# Nanobody variants against a Bacteroidota SnoaL-like domain-containing protein

Target sequence: MDHQKFAQTWVNVWNSHHLEDILSHYADDIEIITPMIAMATGGRESSLKGKEAVREYWRKALDKFPDLHFDLIHSTAGVDSIALFYKSIMDKHAVEVMFFNEDGKISRMYAHYD

Starting nanobody (VHH) sequence: EVQLVESGGGLVQPGGSLRLSCAASGFAFSVYAMSWVRQAPGKGLEWIGVISIFGDAYYNPSLKSLVTISRDNSKNTLYLQMNSLRAEDTATYYCARLQKDALFRGPEAFDIWGQGTTVTVSS

In silico complex, binder last:
């Protein structure tokens, strides 16, 4: 997989705000682990499992942040994985590490913020 | 200055209802999860519930039928509606802000607290 091309595709699809296009990159059994989920769940969870739970979360997030725009800074490749460094919402920098399944879909993701 | 100020406490008869307010200032209220906590005289803190940035509320199971938490982000205000009040609901009621990026594991997860408003349930 060309990680630079994937990283740019990922940022472009998020900047489109087209939720189903975003979700098309993710496995049905996706698990996302991110501090932003703590605010979304009142501190009860820091991860979500399953494409339907993630769809609901991202629908709400896109509605709350209609001006969401990510700027790709850098990307690196790992074992069946990619790390993206990008400028996120609220003037924060983010690193996301994503792991791919055998179908080339993201099956697990860890987000980090400054 | 970051502040939380509770109001709406007072004397109420058993079976009565009361709505508490918590006015937030000095921070971006709409992007923080918020909580209500109470402390009865001589007792420890009891968590009431939390409301997410999306308005979804989660409650202490023992209190769920008695309380409703809501928020109005346009007014930077958190609310606690209490119904069918009993003498054991006599307490000081606090609002608290969940620390950014914190999991709720106890009172240390809250970085800003109000000074509280007192509710007395008595005939």

The site on this SnoaL-like protein comprised a helical stretch from P35 to T41, the loop from G42 to S46, a helix bearing Y57, K60, A61 and K64, and nearby strand and loop residues F65, I89, M90, K92 and Y113. Numbering is sequential along each chain and follows no antibody scheme.

In the starting binder, A33, I53 and L98 surrounded target M39, with I53 also forming a backbone hydrogen bond to it. Binder F54 lay against the K60 helix, D56 formed a salt bridge with target K60, and F104 made a backbone hydrogen bond with target G43.

All structures and outcomes here were predicted computationally, and none was tested by experiment. Each mutant was built from and compared with the parent sequence, meaning the best design up to that point.

## 1. K100L

In the K100L mutant, predicted recognition of the target was far better, and the edit was carried forward. The CDR3 lysine had only grazed target M39, whereas leucine rested against both P35 and M39, a nonpolar surface that probably suited an uncharged side chain. In CDR1, A28 gained contact with target M90 and Y32 a hydrogen bond to target K92, while S52 in CDR2 left target T41.

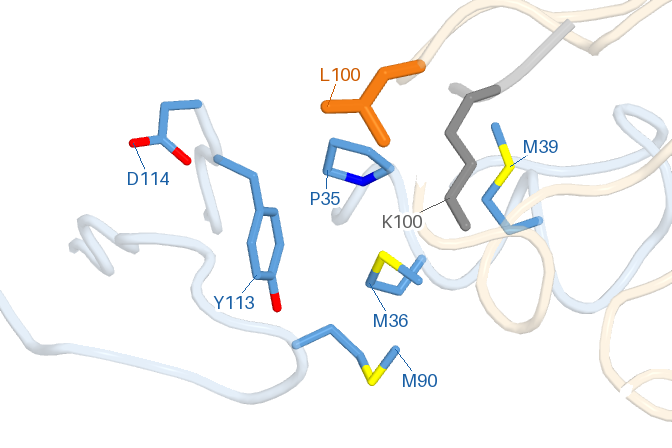
K100L near target P35, M36 and M39, with the old side chain in gray, the new one in orange and target residues in blue. In every panel, a dashed line is a polar contact in that particular model; the text counts only contacts that most of the models share.

## 2. S30D

There was reason to expect that S30D would make binding much weaker. The CDR1 serine had sat at the edge of target F65 and M90. Aspartate formed a backbone hydrogen bond with target K64, but binder A28 lost target M90, and binder Y32 lost target M39 and K92. A charge beside this hydrophobic patch may have displaced the loop.

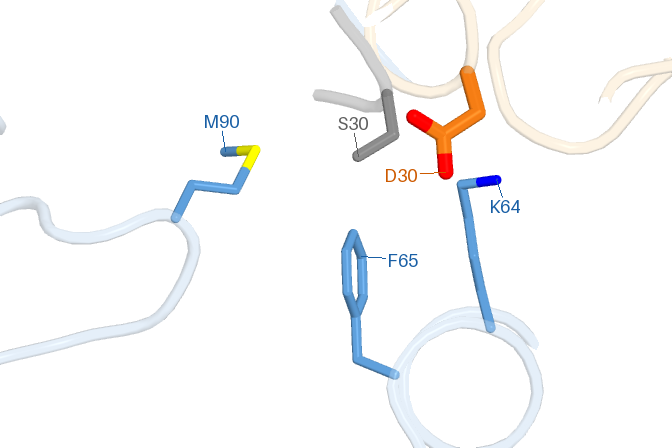
S30D beside target K64, F65 and M90.

## 3. A33G and I53L

Introduced together, A33G and I53L severely compromised predicted affinity. In the parent sequence, A33 in CDR1 and I53 in CDR2 both touched target M39. The mutant could not be placed reliably on the target, so its contacts were unknown. Losing the alanine methyl may have loosened the fit, though this pair alone did not separate the edits.

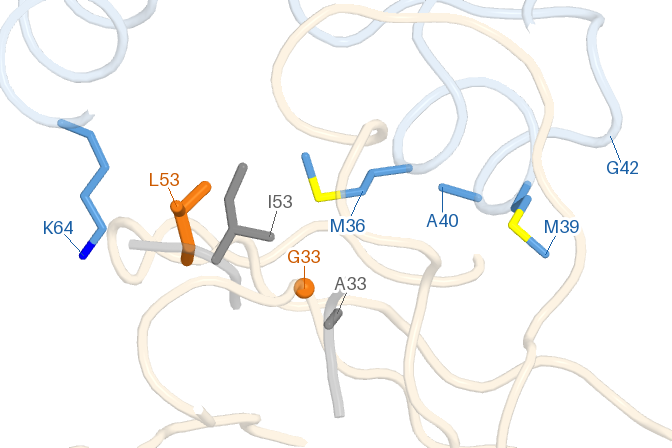
A33G and I53L around target M39 and A40.

## 4. L100F

Binding was modelled for L100F, which neither helped nor hurt, so leucine stayed. The ring kept target P35 and M39 and also reached M36, K92 and Y113, while binder Y32 lost its hydrogen bond to target K92. The gains and the loss may have offset each other.

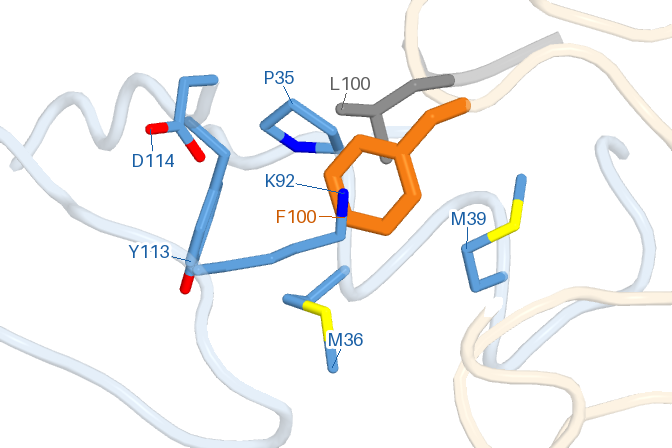
L100F among target P35, M36, M39, K92 and Y113.

## 5. Y32F

Edited by Y32F, the binder was predicted to bind far less strongly. The CDR1 tyrosine had touched target M39 and hydrogen-bonded to K92, but phenylalanine held no lasting contact. Binder A28, V31 and A33 also lost contacts, suggesting that the hydroxyl helped seat the loop in this parent sequence.

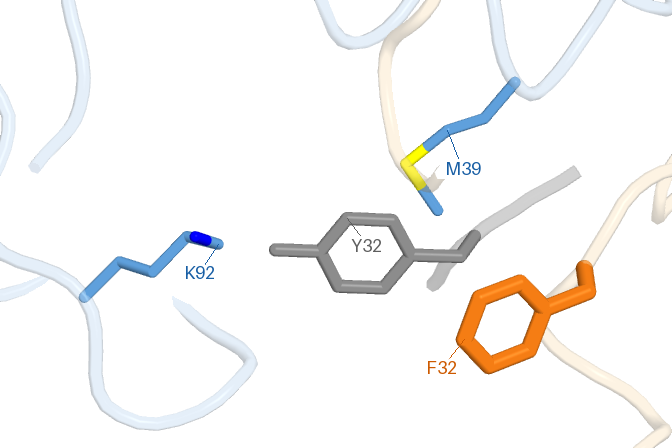
Y32F with target M39 and K92.

## 6. A33Y

In the A33Y mutant, computed recognition was far poorer. Alanine had fitted against target M39, and with tyrosine no dependable binding arrangement emerged. The ring was probably too large for the space.

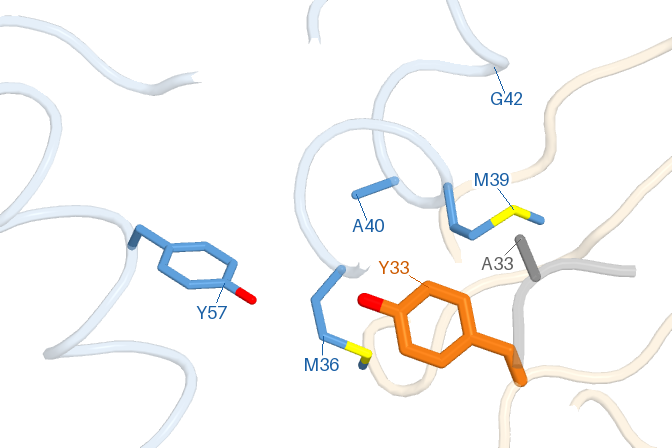
A33Y near target M39, A40 and G42.

## 7. V50H

V50H was expected to weaken binding greatly. Both valine and histidine at this CDR2 position touched target G42, so the contacts did not explain the drop. A larger, more polar side chain may have fitted poorly against the target loop.

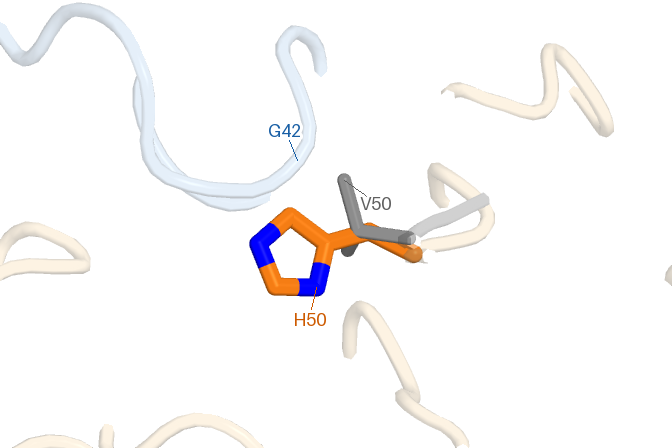
V50H next to target G42.

## 8. A28R and I53L

Together, A28R and I53L gave a much lower predicted affinity. Binder A28 had touched target M90, but arginine found no stable partner, and binder Y32 lost its bond to target K92. Binder L53 kept the isoleucine's contacts and added a backbone hydrogen bond with target K64. Arginine therefore seemed the likelier cause, although it was not tried alone.

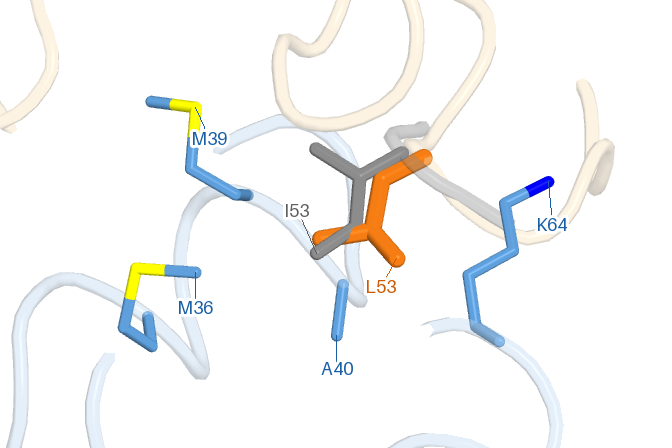
I53L near target M39, A40 and K64.

## 9. V31F and F104L

Binding was modelled for V31F with F104L, and the pair helped, so both edits entered the parent sequence. In CDR1, F31 added target I89 to the valine's contacts with F65 and M90. In CDR3, L104 kept the backbone hydrogen bond to target G43 and also nestled against that residue. Binder Y32 traded its bond to target K92 for contact with M90, and binder L100 reached target K92. Closer nonpolar packing was a plausible reason, but neither edit could be credited separately.

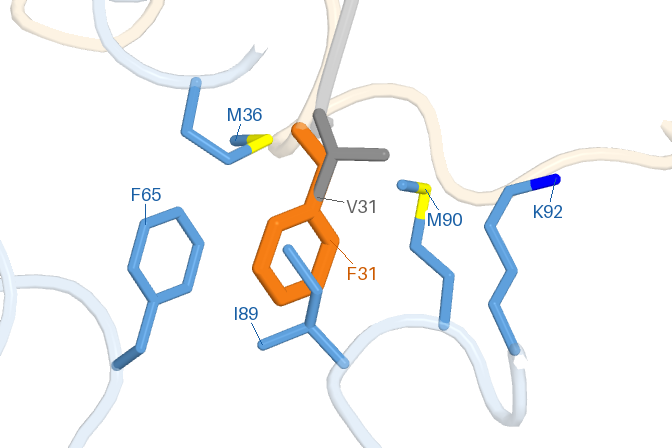
V31F facing target F65, I89 and M90.

## 10. D101G

With D101G, the binder was predicted to bind more strongly, and the edit was kept. The CDR3 aspartate had no persistent contact in the parent sequence, while glycine lightly brushed target P35, A38 and M39. Binder F31 gained target M36, and binder L100 lost target P35. Removing an unpaired charge, or freeing the backbone, may have let the loop settle.

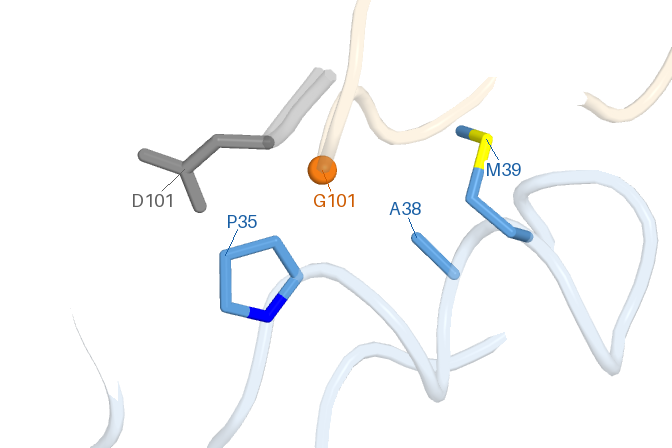
D101G beside target P35, A38 and M39.

## 11. Q99W

In the Q99W mutant, predicted recognition was poorer. Glutamine and tryptophan at this CDR3 position each only skimmed target M39. The added bulk brought no new interaction, and the contacts left the decline unexplained.

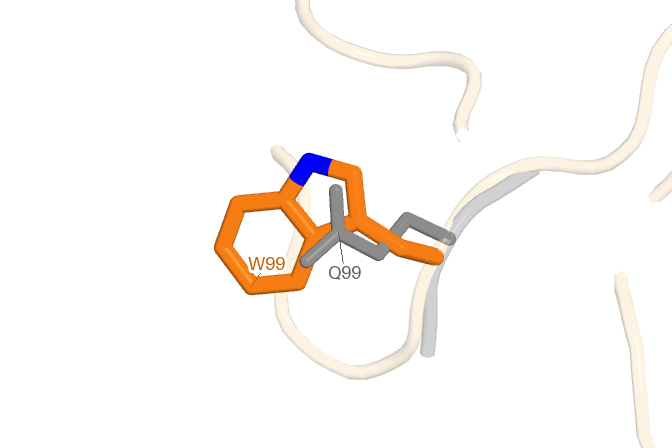
Q99W, with no target residue close enough to be drawn.

## 12. A33L and F54Y

There was reason to expect much weaker binding from A33L with F54Y. Binder A33 had touched target M39, and binder F54 had lain among target A40, Y57, K60, A61 and K64. The mutant's placement was too uncertain to assign contacts. Crowding at position 33 would agree with A33Y, but the new hydroxyl at 54 could also have contributed.

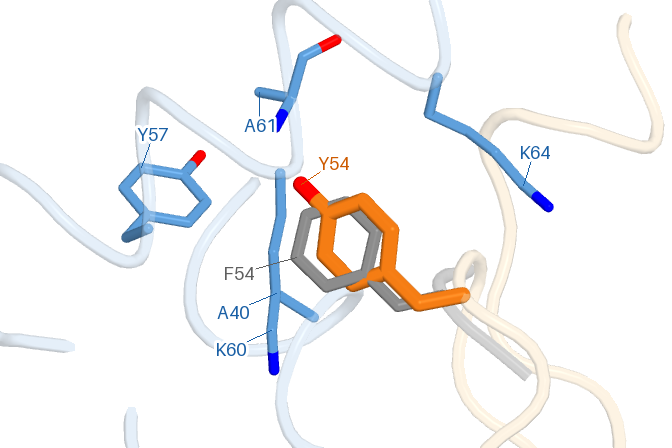
F54Y, laid onto the parent sequence's pose, among target A40, Y57, K60, A61 and K64.

## 13. F31L

Introduced into the binder, F31L conserved predicted affinity, and F31 was retained. Leucine covered the same target M36, F65, I89 and M90 and added K92. Binder Y32 regained its bond to target K92, while it and binder L100 lost target M90. The patch appeared to accept a sizeable hydrophobic side chain with or without a ring.

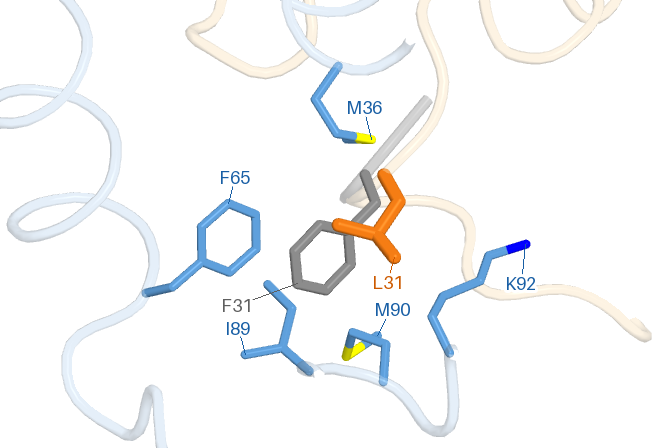
F31L against target M36, F65, I89, M90 and K92.

## 14. F54G

Binding was computed for F54G, which hurt it badly. The CDR2 ring had spanned target A40 and the K60 helix, whereas glycine scarcely reached target K64. The binder shifted, with A28 losing target M90 and F31 losing target F65 and I89. The ring thus seemed to anchor the interface well beyond its own pocket.

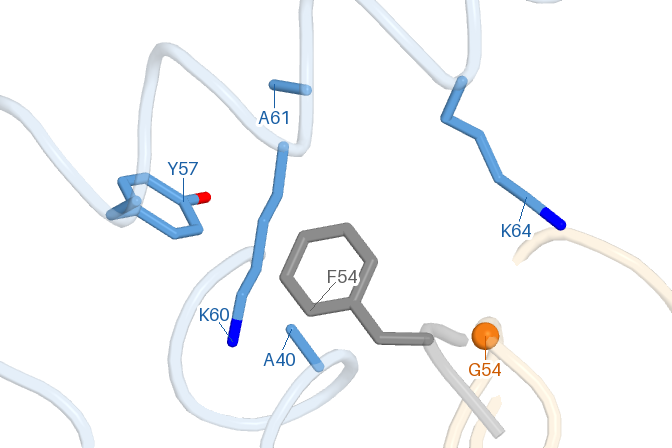
F54G with target A40, Y57, K60, A61 and K64.

## 15. S52N

Edited by S52N, the binder was expected to bind about as strongly, and serine stayed. Asparagine at this CDR2 position kept the contact with target A40 and added a hydrogen bond to its backbone. That bond may only have repaid the cost of removing water from the amide.

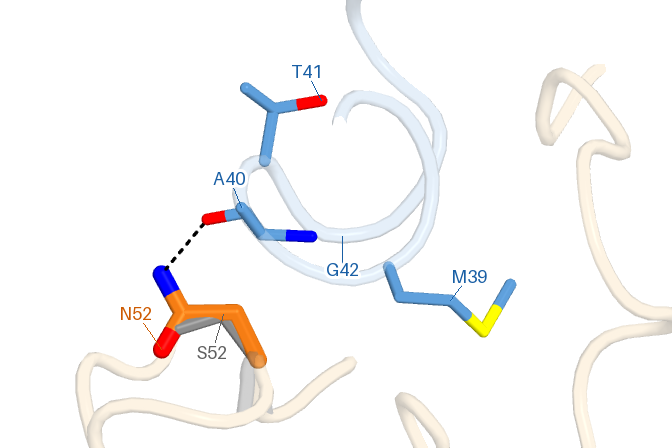
S52N near target A40 and T41.

## 16. S52T and I53L

In the mutant carrying S52T and I53L, predicted recognition was intact but no better, so neither edit was kept. Binder T52 added target T41, and binder L53 added target F65 while preserving the backbone bond to target M39. Tolerance of leucine here suggested that A33G and A28R drove the losses in mutants 3 and 8, although the parent sequence differed.

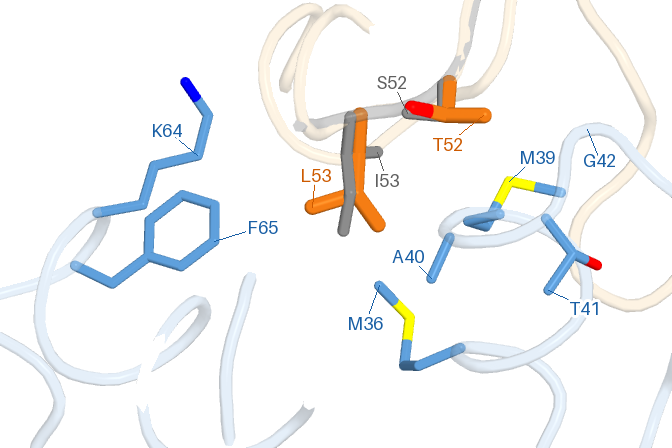
S52T and I53L around target M39, A40, T41 and F65.

## 17. F54D

F54D was expected to make binding far weaker. Aspartate formed a salt bridge with target K64 but gave up the ring's broad packing. Despite some new contacts elsewhere, binder A28 and Y32 lost target M90, and binder F31 lost target F65. The target's lysines probably served this pocket more through their hydrocarbon stems than through their charges.

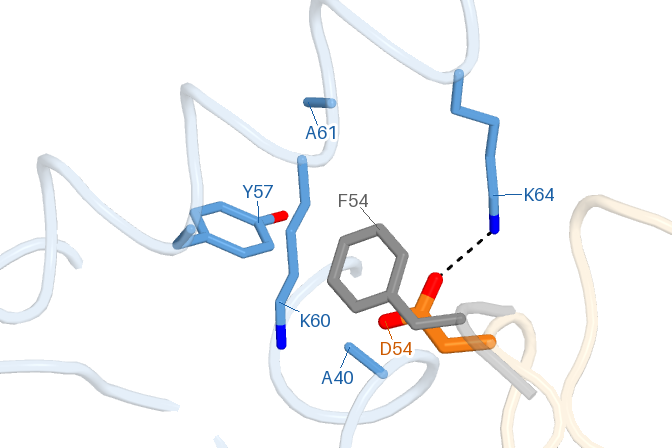
F54D among target A40, Y57, K60, A61 and K64.

## Final design and what the predictions favored

Mutant 10 was the best design overall. It carried V31F, K100L, D101G and F104L, had a confidently modelled interface, and was predicted to bind far better than the starting nanobody.

Final sequence: EVQLVESGGGLVQPGGSLRLSCAASGFAFSFYAMSWVRQAPGKGLEWIGVISIFGDAYYNPSLKSLVTISRDNSKNTLYLQMNSLRAEDTATYYCARLQLGALLRGPEAFDIWGQGTTVTVSS

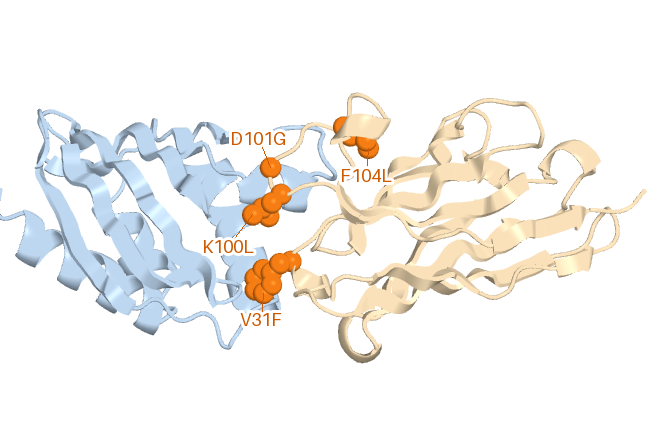
The final complex, with the target in pale blue, the binder in pale orange and side chains that differ from the start as orange spheres.

The predictions favored a largely nonpolar enclosure of target M39, built from binder Y32, A33, I53, L98 and a leucine or phenylalanine at 100. They also favored phenylalanine at 54, against target A40 and the K60 helix, and phenylalanine or leucine at 31, on target M36, F65, I89 and M90. Glycine was preferred to aspartate at binder 101, while position 52 accepted several small polar residues. Backbone hydrogen bonds from binder 53 and 104 to target M39 and G43, and the salt bridge from binder D56 to target K60, supplied the polar contacts.

The predictions disfavored charge at binder positions 30, 54 and 100, and probably 28, along with removal of the F54 ring or the Y32 hydroxyl. They preferred valine to histidine at 50 and glutamine to tryptophan at 99. Every mutant that replaced A33 fared far worse, which pointed to keeping alanine beside target M39.